Mutational analysis of a nanobody designed against Fasciola dihydrofolate reductase

The target was dihydrofolate reductase from Fasciola.

Target sequence: MAFFKRITSTARPGLQNAVIMGKNTWESIPSKFRPLPGRINIVISSTMPTAPDGVYLCRSLSDCFHILENELNTQVDQVFVIGGVRAYEEAMAQKEHPVRIYCTHVLQDVECDAFFPSTDWEKLTKVTLPDVPTDLVEENGYTYRFQVYDLDHS

Starting nanobody, numbered sequentially rather than by an antibody scheme: QVQLVESGGGLVQAGDSLRLSCAASGRTFSLYPMGWFRQALGKEREFVAVINLIMDIIYYTDSVKGRFTISRDNAKNTVYLQMNSLKPEDTAVYYCARARSPFDFGLEPERLVKYWGQGTQVTVSS

Predicted structure:
Amino acid sequence: MAFFKRITSTARPGLQNAVIMGKNTWESIPSKFRPLPGRINIVISSTMPTAPDGVYLCRSLSDCFHILENELNTQVDQVFVIGGVRAYEEAMAQKEHPVRIYCTHVLQDVECDAFFPSTDWEKLTKVTLPDVPTDLVEENGYTYRFQVYDLDHS
Amino acid sequence: QVQLVESGGGLVQAGDSLRLSCAASGRTFSLYPMGWFRQALGKEREFVAVINLIMDIIYYTDSVKGRFTISRDNAKNTVYLQMNSLKPEDTAVYYCARARSPFDFGLEPERLVKYWGQGTQVTVSS
């Protein structure tokens, strides 16, 4: 079972997780998998005129919190921000909610055209979760490990 | 910076198989969605397949589903397209593609592609 799908889909009985994403990330999901199944999909966009079928449309992360707290409060277990870079930036900057970061550290030199927001990893609290492996993984020619961090503004 | 080089194209008979390869320079290959597009003479380039191992997505356009298989060998920095039961309608130049961002799920619209290969011709005669 792929890590992303498992982590974002696993919710307490009777509830679903929500996934929040920017317009570009939404549009990158292949049409057959869009909306991502088994999860409440929320798209942040200032430019989309109407919500896609089966999806909530918000104009900011703050709007997302309003919907989650008012319309979806009893339906949602965990809320995940799944990208892109601007959605990650907004999530990291807000102080209303604690943030848990599921990070994959790639241990080789890599060339990337997009980067997670600048973050002082040394100041974050490392977290061990029973369903997140901590050992090095070699897969598809890469060596990487998972690390979970908590950022609590309060 | 990133170069994508396709190989394995050629002339075959309907019903035959071919395996296309796409070798990439660089080490970020498996972090990004990778895939294949094709362009038949006089037509727009169209999406064929994508593999994104990080998000656990393998996806095919309907016309090739069940006949084509995309796979990846990271030790060789290579993406493959196994094409079985080829039809004359599969005749096209096939292009390897890499996404613009590791945060993208797929490649279906061309605007998600940052790097294109040079293309390899596949011709299927009846």

All structures and outcomes described here were predicted computationally, and none was tested experimentally.

The first variant, Y32G in CDR1 with L112D and K114H in CDR3, was predicted to be deleterious relative to the starting design, which served as the template. In the template, Tyr32 hydrogen-bonded to the backbone of target Asp113, Lys114 formed a salt bridge with the same residue, and Leu112 lay against target Ser28. The variant could not be placed reliably on the target. Losing both polar links to Asp113 may have contributed, but the three mutations were not separated.

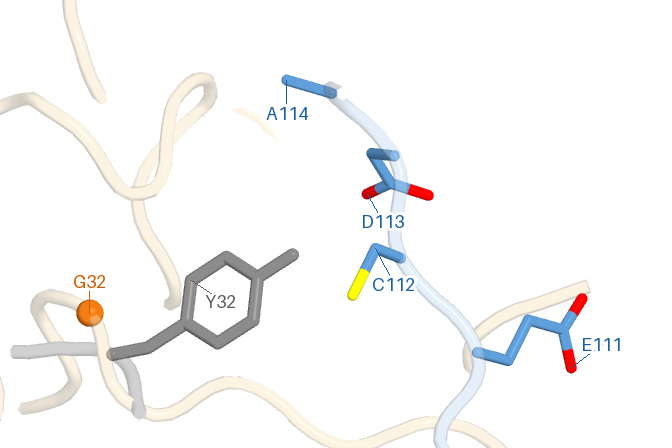
The Y32G site, with the old side chain in gray, the new residue in orange and target Glu111 to Ala114 in blue. Each close-up shows one of several predicted models, with close polar atoms joined by dashes; some don't hold up in repeat predictions, and the text doesn't count them.

Combining I58F, G106Y and K114H was predicted to be strongly harmful. Binder Ile58, in CDR2, had only grazed target Phe33, whereas Gly106 in CDR3 made a main-chain hydrogen bond with the backbone of target Ser28. No dependable binding mode emerged. A tyrosine may not fit where two backbones approach so closely, although Lys114 and its salt bridge were also removed.

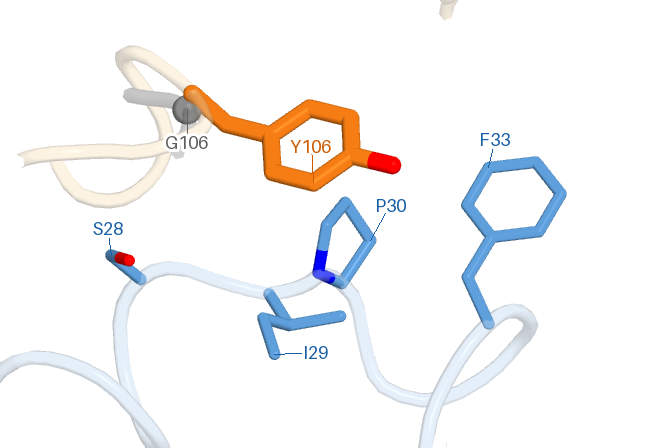
G106Y beside target Ser28, Ile29, Pro30 and Phe33.

The single CDR3 mutation F103L was predicted to be neutral and was not retained. The phenylalanine had rested on target Val85, Tyr88, Ala114 and Phe115, while the leucine reached Gly84 and Tyr88. This largely hydrophobic patch apparently did not require an aromatic partner.

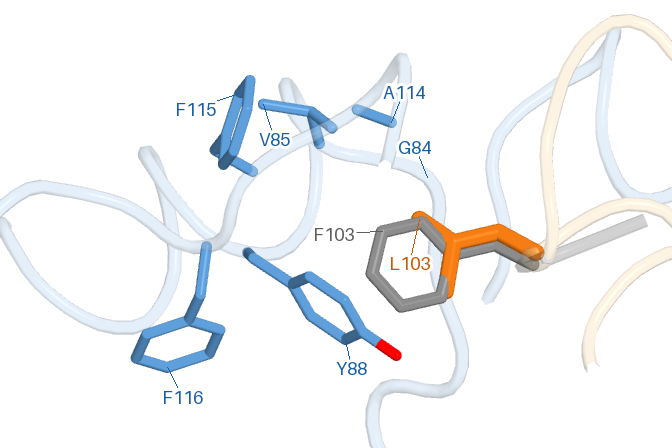
F103L with target Gly84, Val85, Tyr88 and Ala114 to Phe116.

A variant carrying T28S, I57V and Y59H came out level with the template in the prediction. Binder Thr28 had contacted target Val110 and Glu111 and hydrogen-bonded to Glu111 and Tyr142, but serine held no consistent contact. In CDR2, Val57 kept target Pro30 and lost Phe33, while His59 covered target Pro30, Lys32 and Phe33 as the tyrosine had. The threonine's interactions seemed dispensable, unless offset by a new hydrogen bond from binder Asp56 to the backbone of target Ala2.

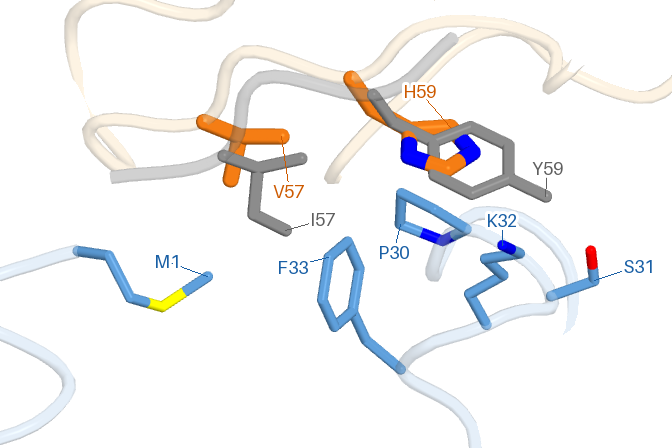
Y59H and I57V near target Pro30, Lys32 and Phe33.

Computed binding was essentially unchanged by F29W, Y32H and F103G together. In CDR1, Trp29 lay against target Val110 and Tyr142, replacing a backbone hydrogen bond to Tyr142, and His32 lost the tyrosine's bond to target Asp113. Gly103 gave up the hydrophobic patch altogether. Either Phe103 contributed less than its contacts suggested, or the larger ring at position 29 compensated.

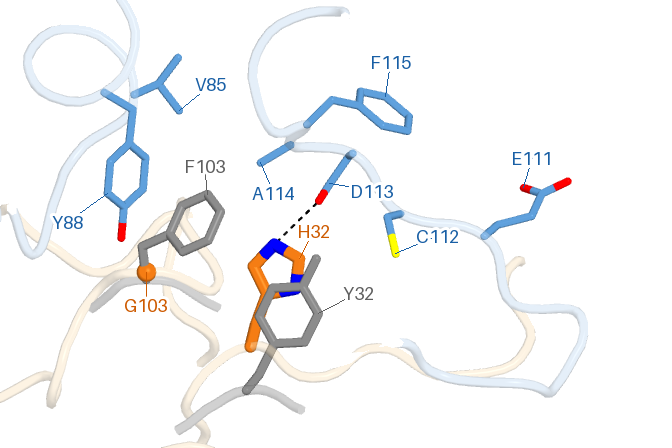
F103G and Y32H with target Val85, Tyr88 and Glu111 to Phe115.

The combination of L31F, D104F and Y115Q was predicted to be harmless but offered no gain. Binder Phe31 extended from target Val110 to Val106 and Tyr142, Phe104 touched target Asn24 as well as Ser28, and Gln115 lost a marginal contact with target Asp113. Elsewhere, contacts with target Ala2 and Leu36 lapsed, which may have cancelled any benefit from the added aromatic surface.

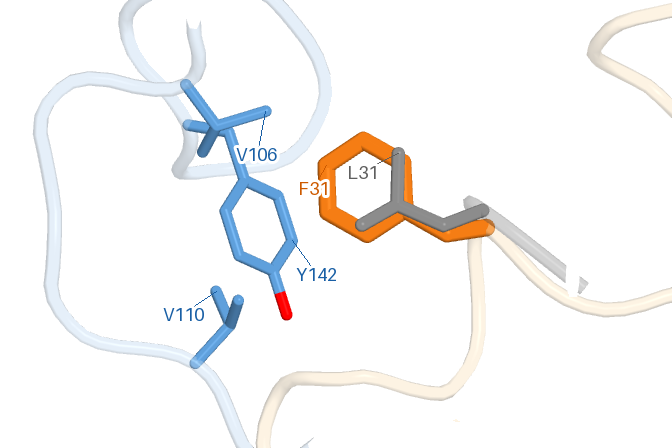
L31F among target Val106, Val110 and Tyr142.

With L112Y alone, computed binding went down. The leucine had sat against target Ser28, in a helix, and the tyrosine variant yielded no trustworthy complex. A longer, rigid ring may be difficult to accommodate between CDR3 and that helix.

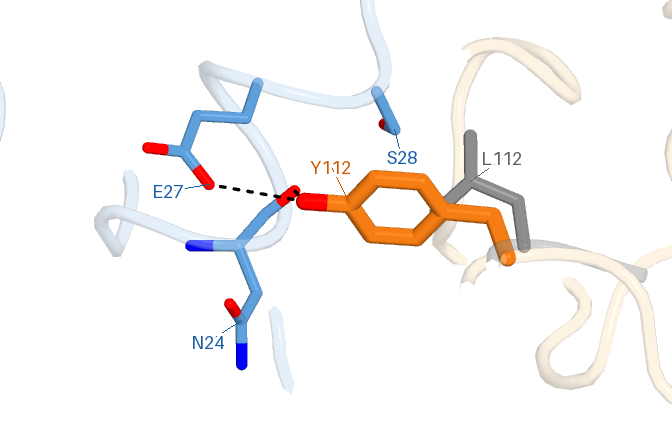
L112Y next to target Asn24, Glu27 and Ser28.

Three CDR1 mutations, R27V, F29I and Y32L, were jointly predicted to be beneficial, and this variant became the template. The new aliphatic residues made little or no contact, and their predecessors' hydrogen bonds to target Tyr142 and Asp113 disappeared, as did the salt bridge from binder Arg98 to Asp113. Instead, binder Thr28 settled against Tyr142, Ser30 hydrogen-bonded to target Glu139, and framework Asn74 shifted its packing from target Asn140 to Glu139. The gain was probably indirect, with smaller side chains allowing the loop to sit differently.

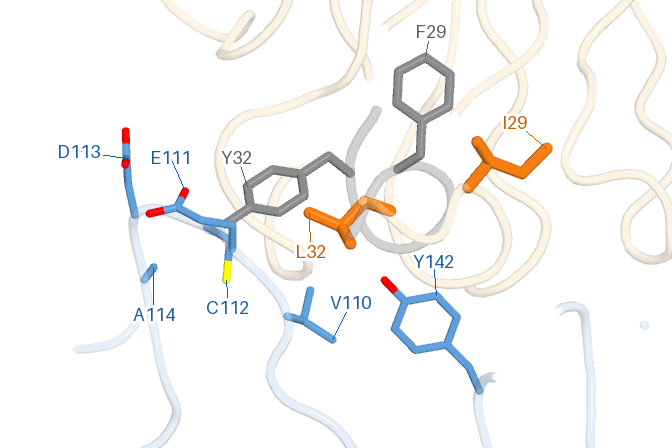
Y32L and F29I with target Val110 to Ala114 and Tyr142.

The variant with L53D, D56Y and F105S came out far behind the new template in the prediction. Phe105 in CDR3 had occupied a mostly hydrophobic pocket formed by target Phe4, Thr25, Ile29, Leu36 and Ile82. Serine retained only Ile29 and the backbone hydrogen bond to target Ser28. In CDR2, Tyr56 exchanged target Ala2 and a hydrogen bond to Lys5 for Met1, and position 53 stayed peripheral. Emptying the pocket was the likeliest cause, though F105S was not tested alone.

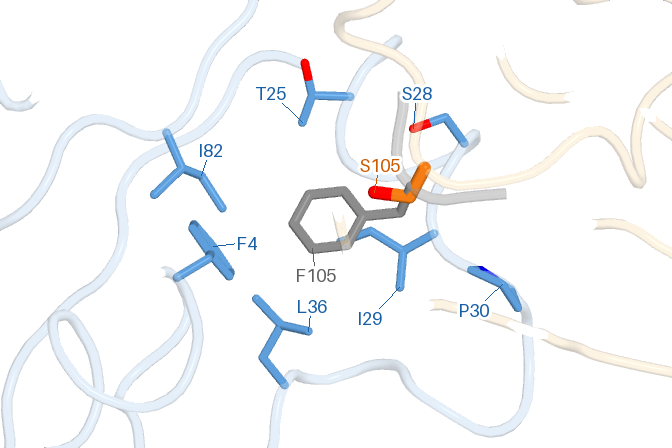
F105S surrounded by target Phe4, Thr25, Ile29, Leu36 and Ile82.

G26Y, R98K and L112S together were predicted to be harmful. Tyr26 in CDR1 found no stable partner, Lys98 in CDR3 did not reproduce the arginine's hydrogen bond to the backbone of target Glu111, and Ser112 scarcely reached target Ser28. Binder Lys114 also lost a salt bridge to Glu111. The shorter side chains may have loosened both ends of CDR3, despite new contacts made by binder Val2 and Phe103.

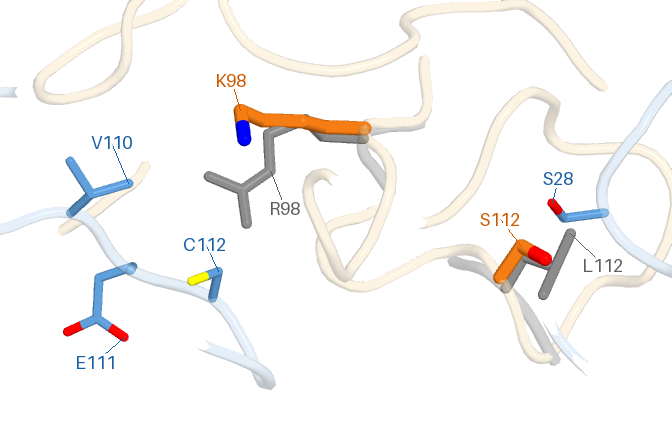
R98K and L112S with target Ser28 and Val110 to Cys112.

With T28V, M55F and Y115F, computed binding went up, and all three were carried into the template. Binder Val28 contacted target Glu139 in addition to Tyr142, and Phe55 took the methionine's place against target Phe4. Phe115 stayed on target Glu111 without the tyrosine's hydrogen bond, and the salt bridge from binder Lys114 to Glu111 was lost. Better nonpolar packing may have outweighed the polar losses, but no single mutation could be credited.

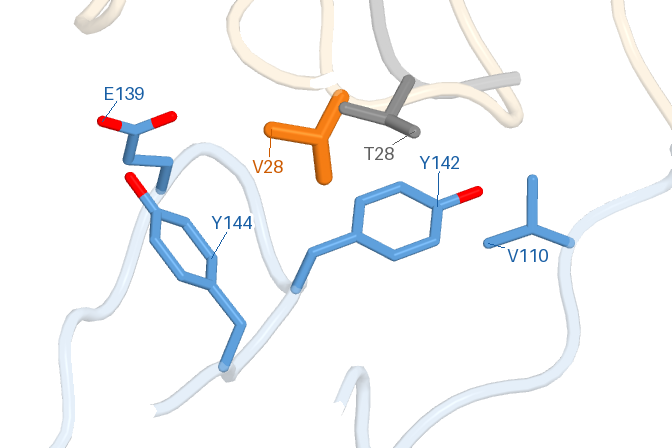
T28V near target Val110, Glu139, Tyr142 and Tyr144.

Y59D, alone in CDR2, was predicted to be helpful and joined the template. The aspartate kept target Pro30 and Phe33 but no longer lay against Lys32, so direct contacts did not explain the gain. One possibility is electrostatic: an acidic residue could ease the repulsion between target Lys32 and the nearby framework Lys65 of the binder.

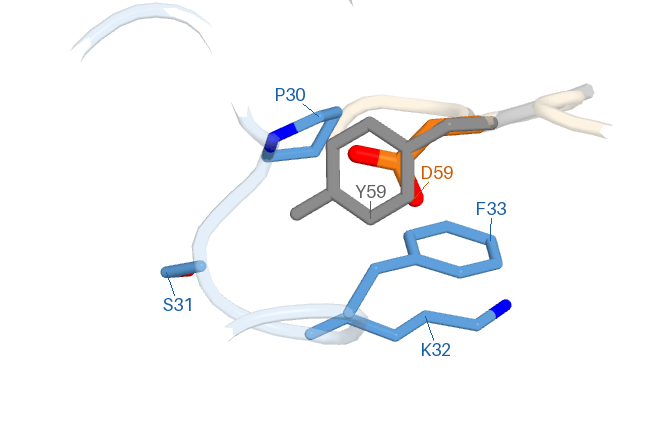
Y59D alongside target Pro30 to Phe33.

G106L was predicted to be severely deleterious. The glycine had bonded to target Ser28 backbone to backbone, and with leucine no reliable complex was obtained. This single mutation showed the position itself to be sensitive, presumably because it leaves no room for a bulky side chain or needs a backbone conformation that favors glycine.

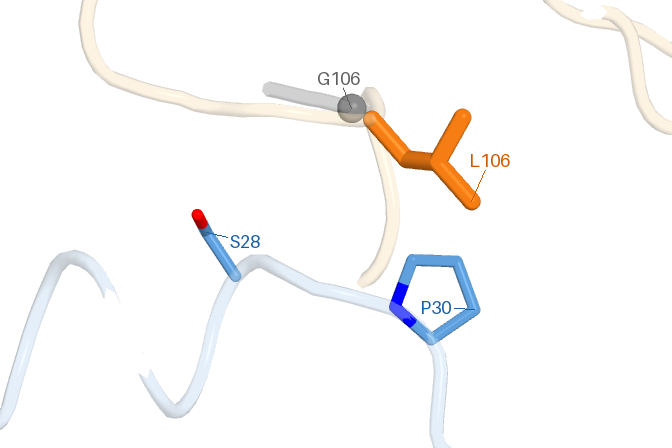
G106L with target Ser28 and Pro30.

The set V28I, F55V and F105W was predicted to be neutral, leaving the template unchanged. Binder Ile28 added target Tyr144 to Val110 and Tyr142, and Val55 still met target Phe4. Trp105 kept the pocket contacts other than target Thr25, along with the backbone hydrogen bond to Ser28. The pocket thus appeared to accept a larger aromatic ring without evident benefit.

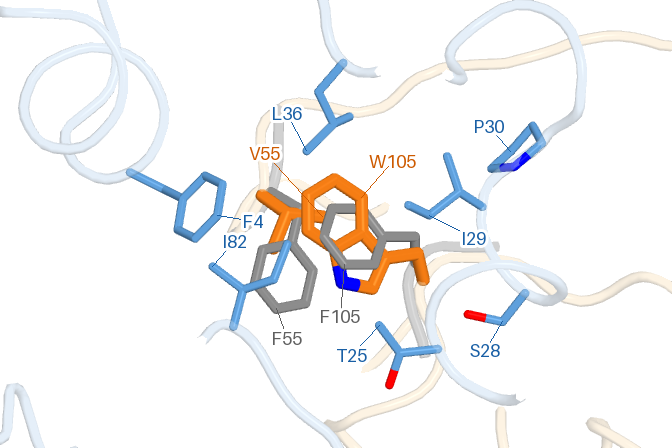
F105W and F55V with target Phe4, Thr25, Ile29, Leu36 and Ile82.

When I54F, the reversion F55M and K114E were combined, computed binding went down sharply. Binder Phe54 remained at the fringe of target Phe4, and Met55 still contacted that residue. The clearest change was at position 114, where a salt bridge to target Asp113 gave way to two neighboring negative charges and contact with target Glu111 was lost. Repulsion from this acidic loop probably dominated, although the CDR2 mutations may have added to the cost.

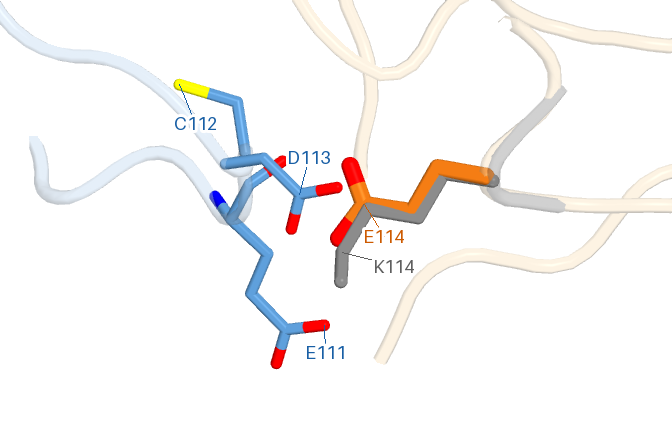
K114E facing target Glu111, Cys112 and Asp113.

The variant bearing I58A, D59R and G106N came out far behind in the prediction, and its position on the target was uncertain. Binder Ile58 had been marginal, Asp59 had touched target Pro30 and Phe33, and Gly106 had bonded to target Ser28. Replacing the glycine could have been sufficient, though Arg59 would also bring positive charge near target Lys32.

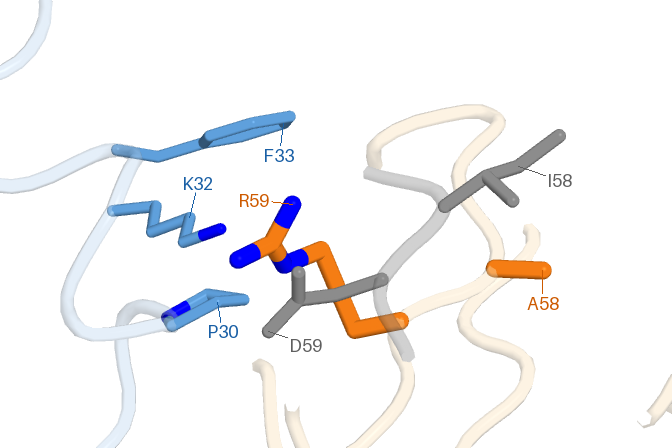
D59R and I58A near target Pro30, Lys32 and Phe33.

G106F on its own was predicted to be very harmful. The template's backbone link to target Ser28 gave way to no credible bound arrangement. As with tyrosine, leucine and asparagine, the result was consistent with a site too confined for these side chains, whatever their polarity.

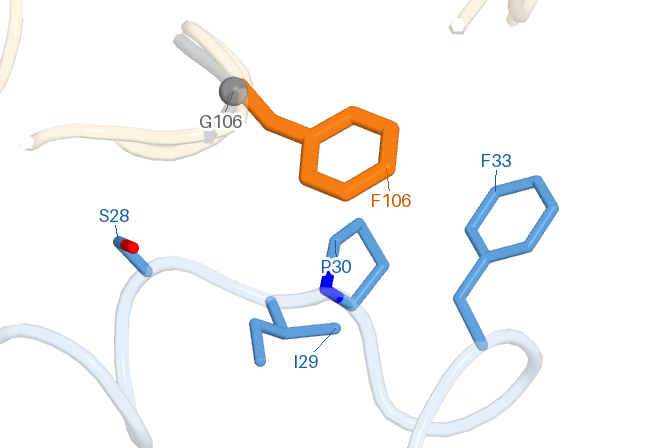
G106F beside target Ser28, Ile29, Pro30 and Phe33.

The best design was therefore the template established by Y59D, carrying R27V, T28V, F29I, Y32L, M55F, Y59D and Y115F. It came out far ahead of the starting nanobody in the prediction, with a confidently modelled interface.

Final sequence: QVQLVESGGGLVQAGDSLRLSCAASGVVISLLPMGWFRQALGKEREFVAVINLIFDIIDYTDSVKGRFTISRDNAKNTVYLQMNSLKPEDTAVYYCARARSPFDFGLEPERLVKFWGQGTQVTVSS

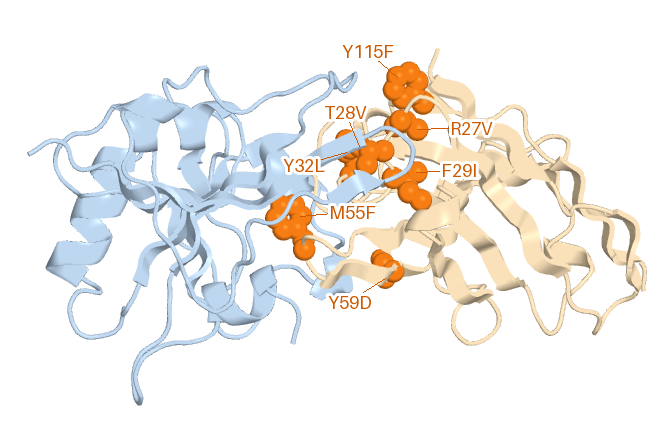
The whole final complex, with the target in pale blue, the binder in pale orange and side chains that differ from the start as orange spheres.

Overall, the predictions favored a binder anchored through CDR3. Its main features were an aromatic residue at 105 in the pocket lined by target Phe4, Ile29, Leu36 and Ile82, glycine at 106 and leucine at 112 against target Ser28, and lysine at 114 beside target Asp113. The evidence was firmest for 106 and 112, where single mutations were tested. Position 103 was tolerant despite its extensive contacts.

Around this core, the predictions favored aliphatic residues at binder positions 27, 28, 29 and 32 and phenylalanines at 55 and 115, facing target Phe4 and Glu111, all of which were adopted in groups. Aspartate at 59, near target Lys32, was favored on its own. The predictions argued against replacing Gly106, placing a small polar residue at 105, substituting tyrosine or a short polar residue for Leu112, and presenting a negative charge at 114 to the target's acidic loop.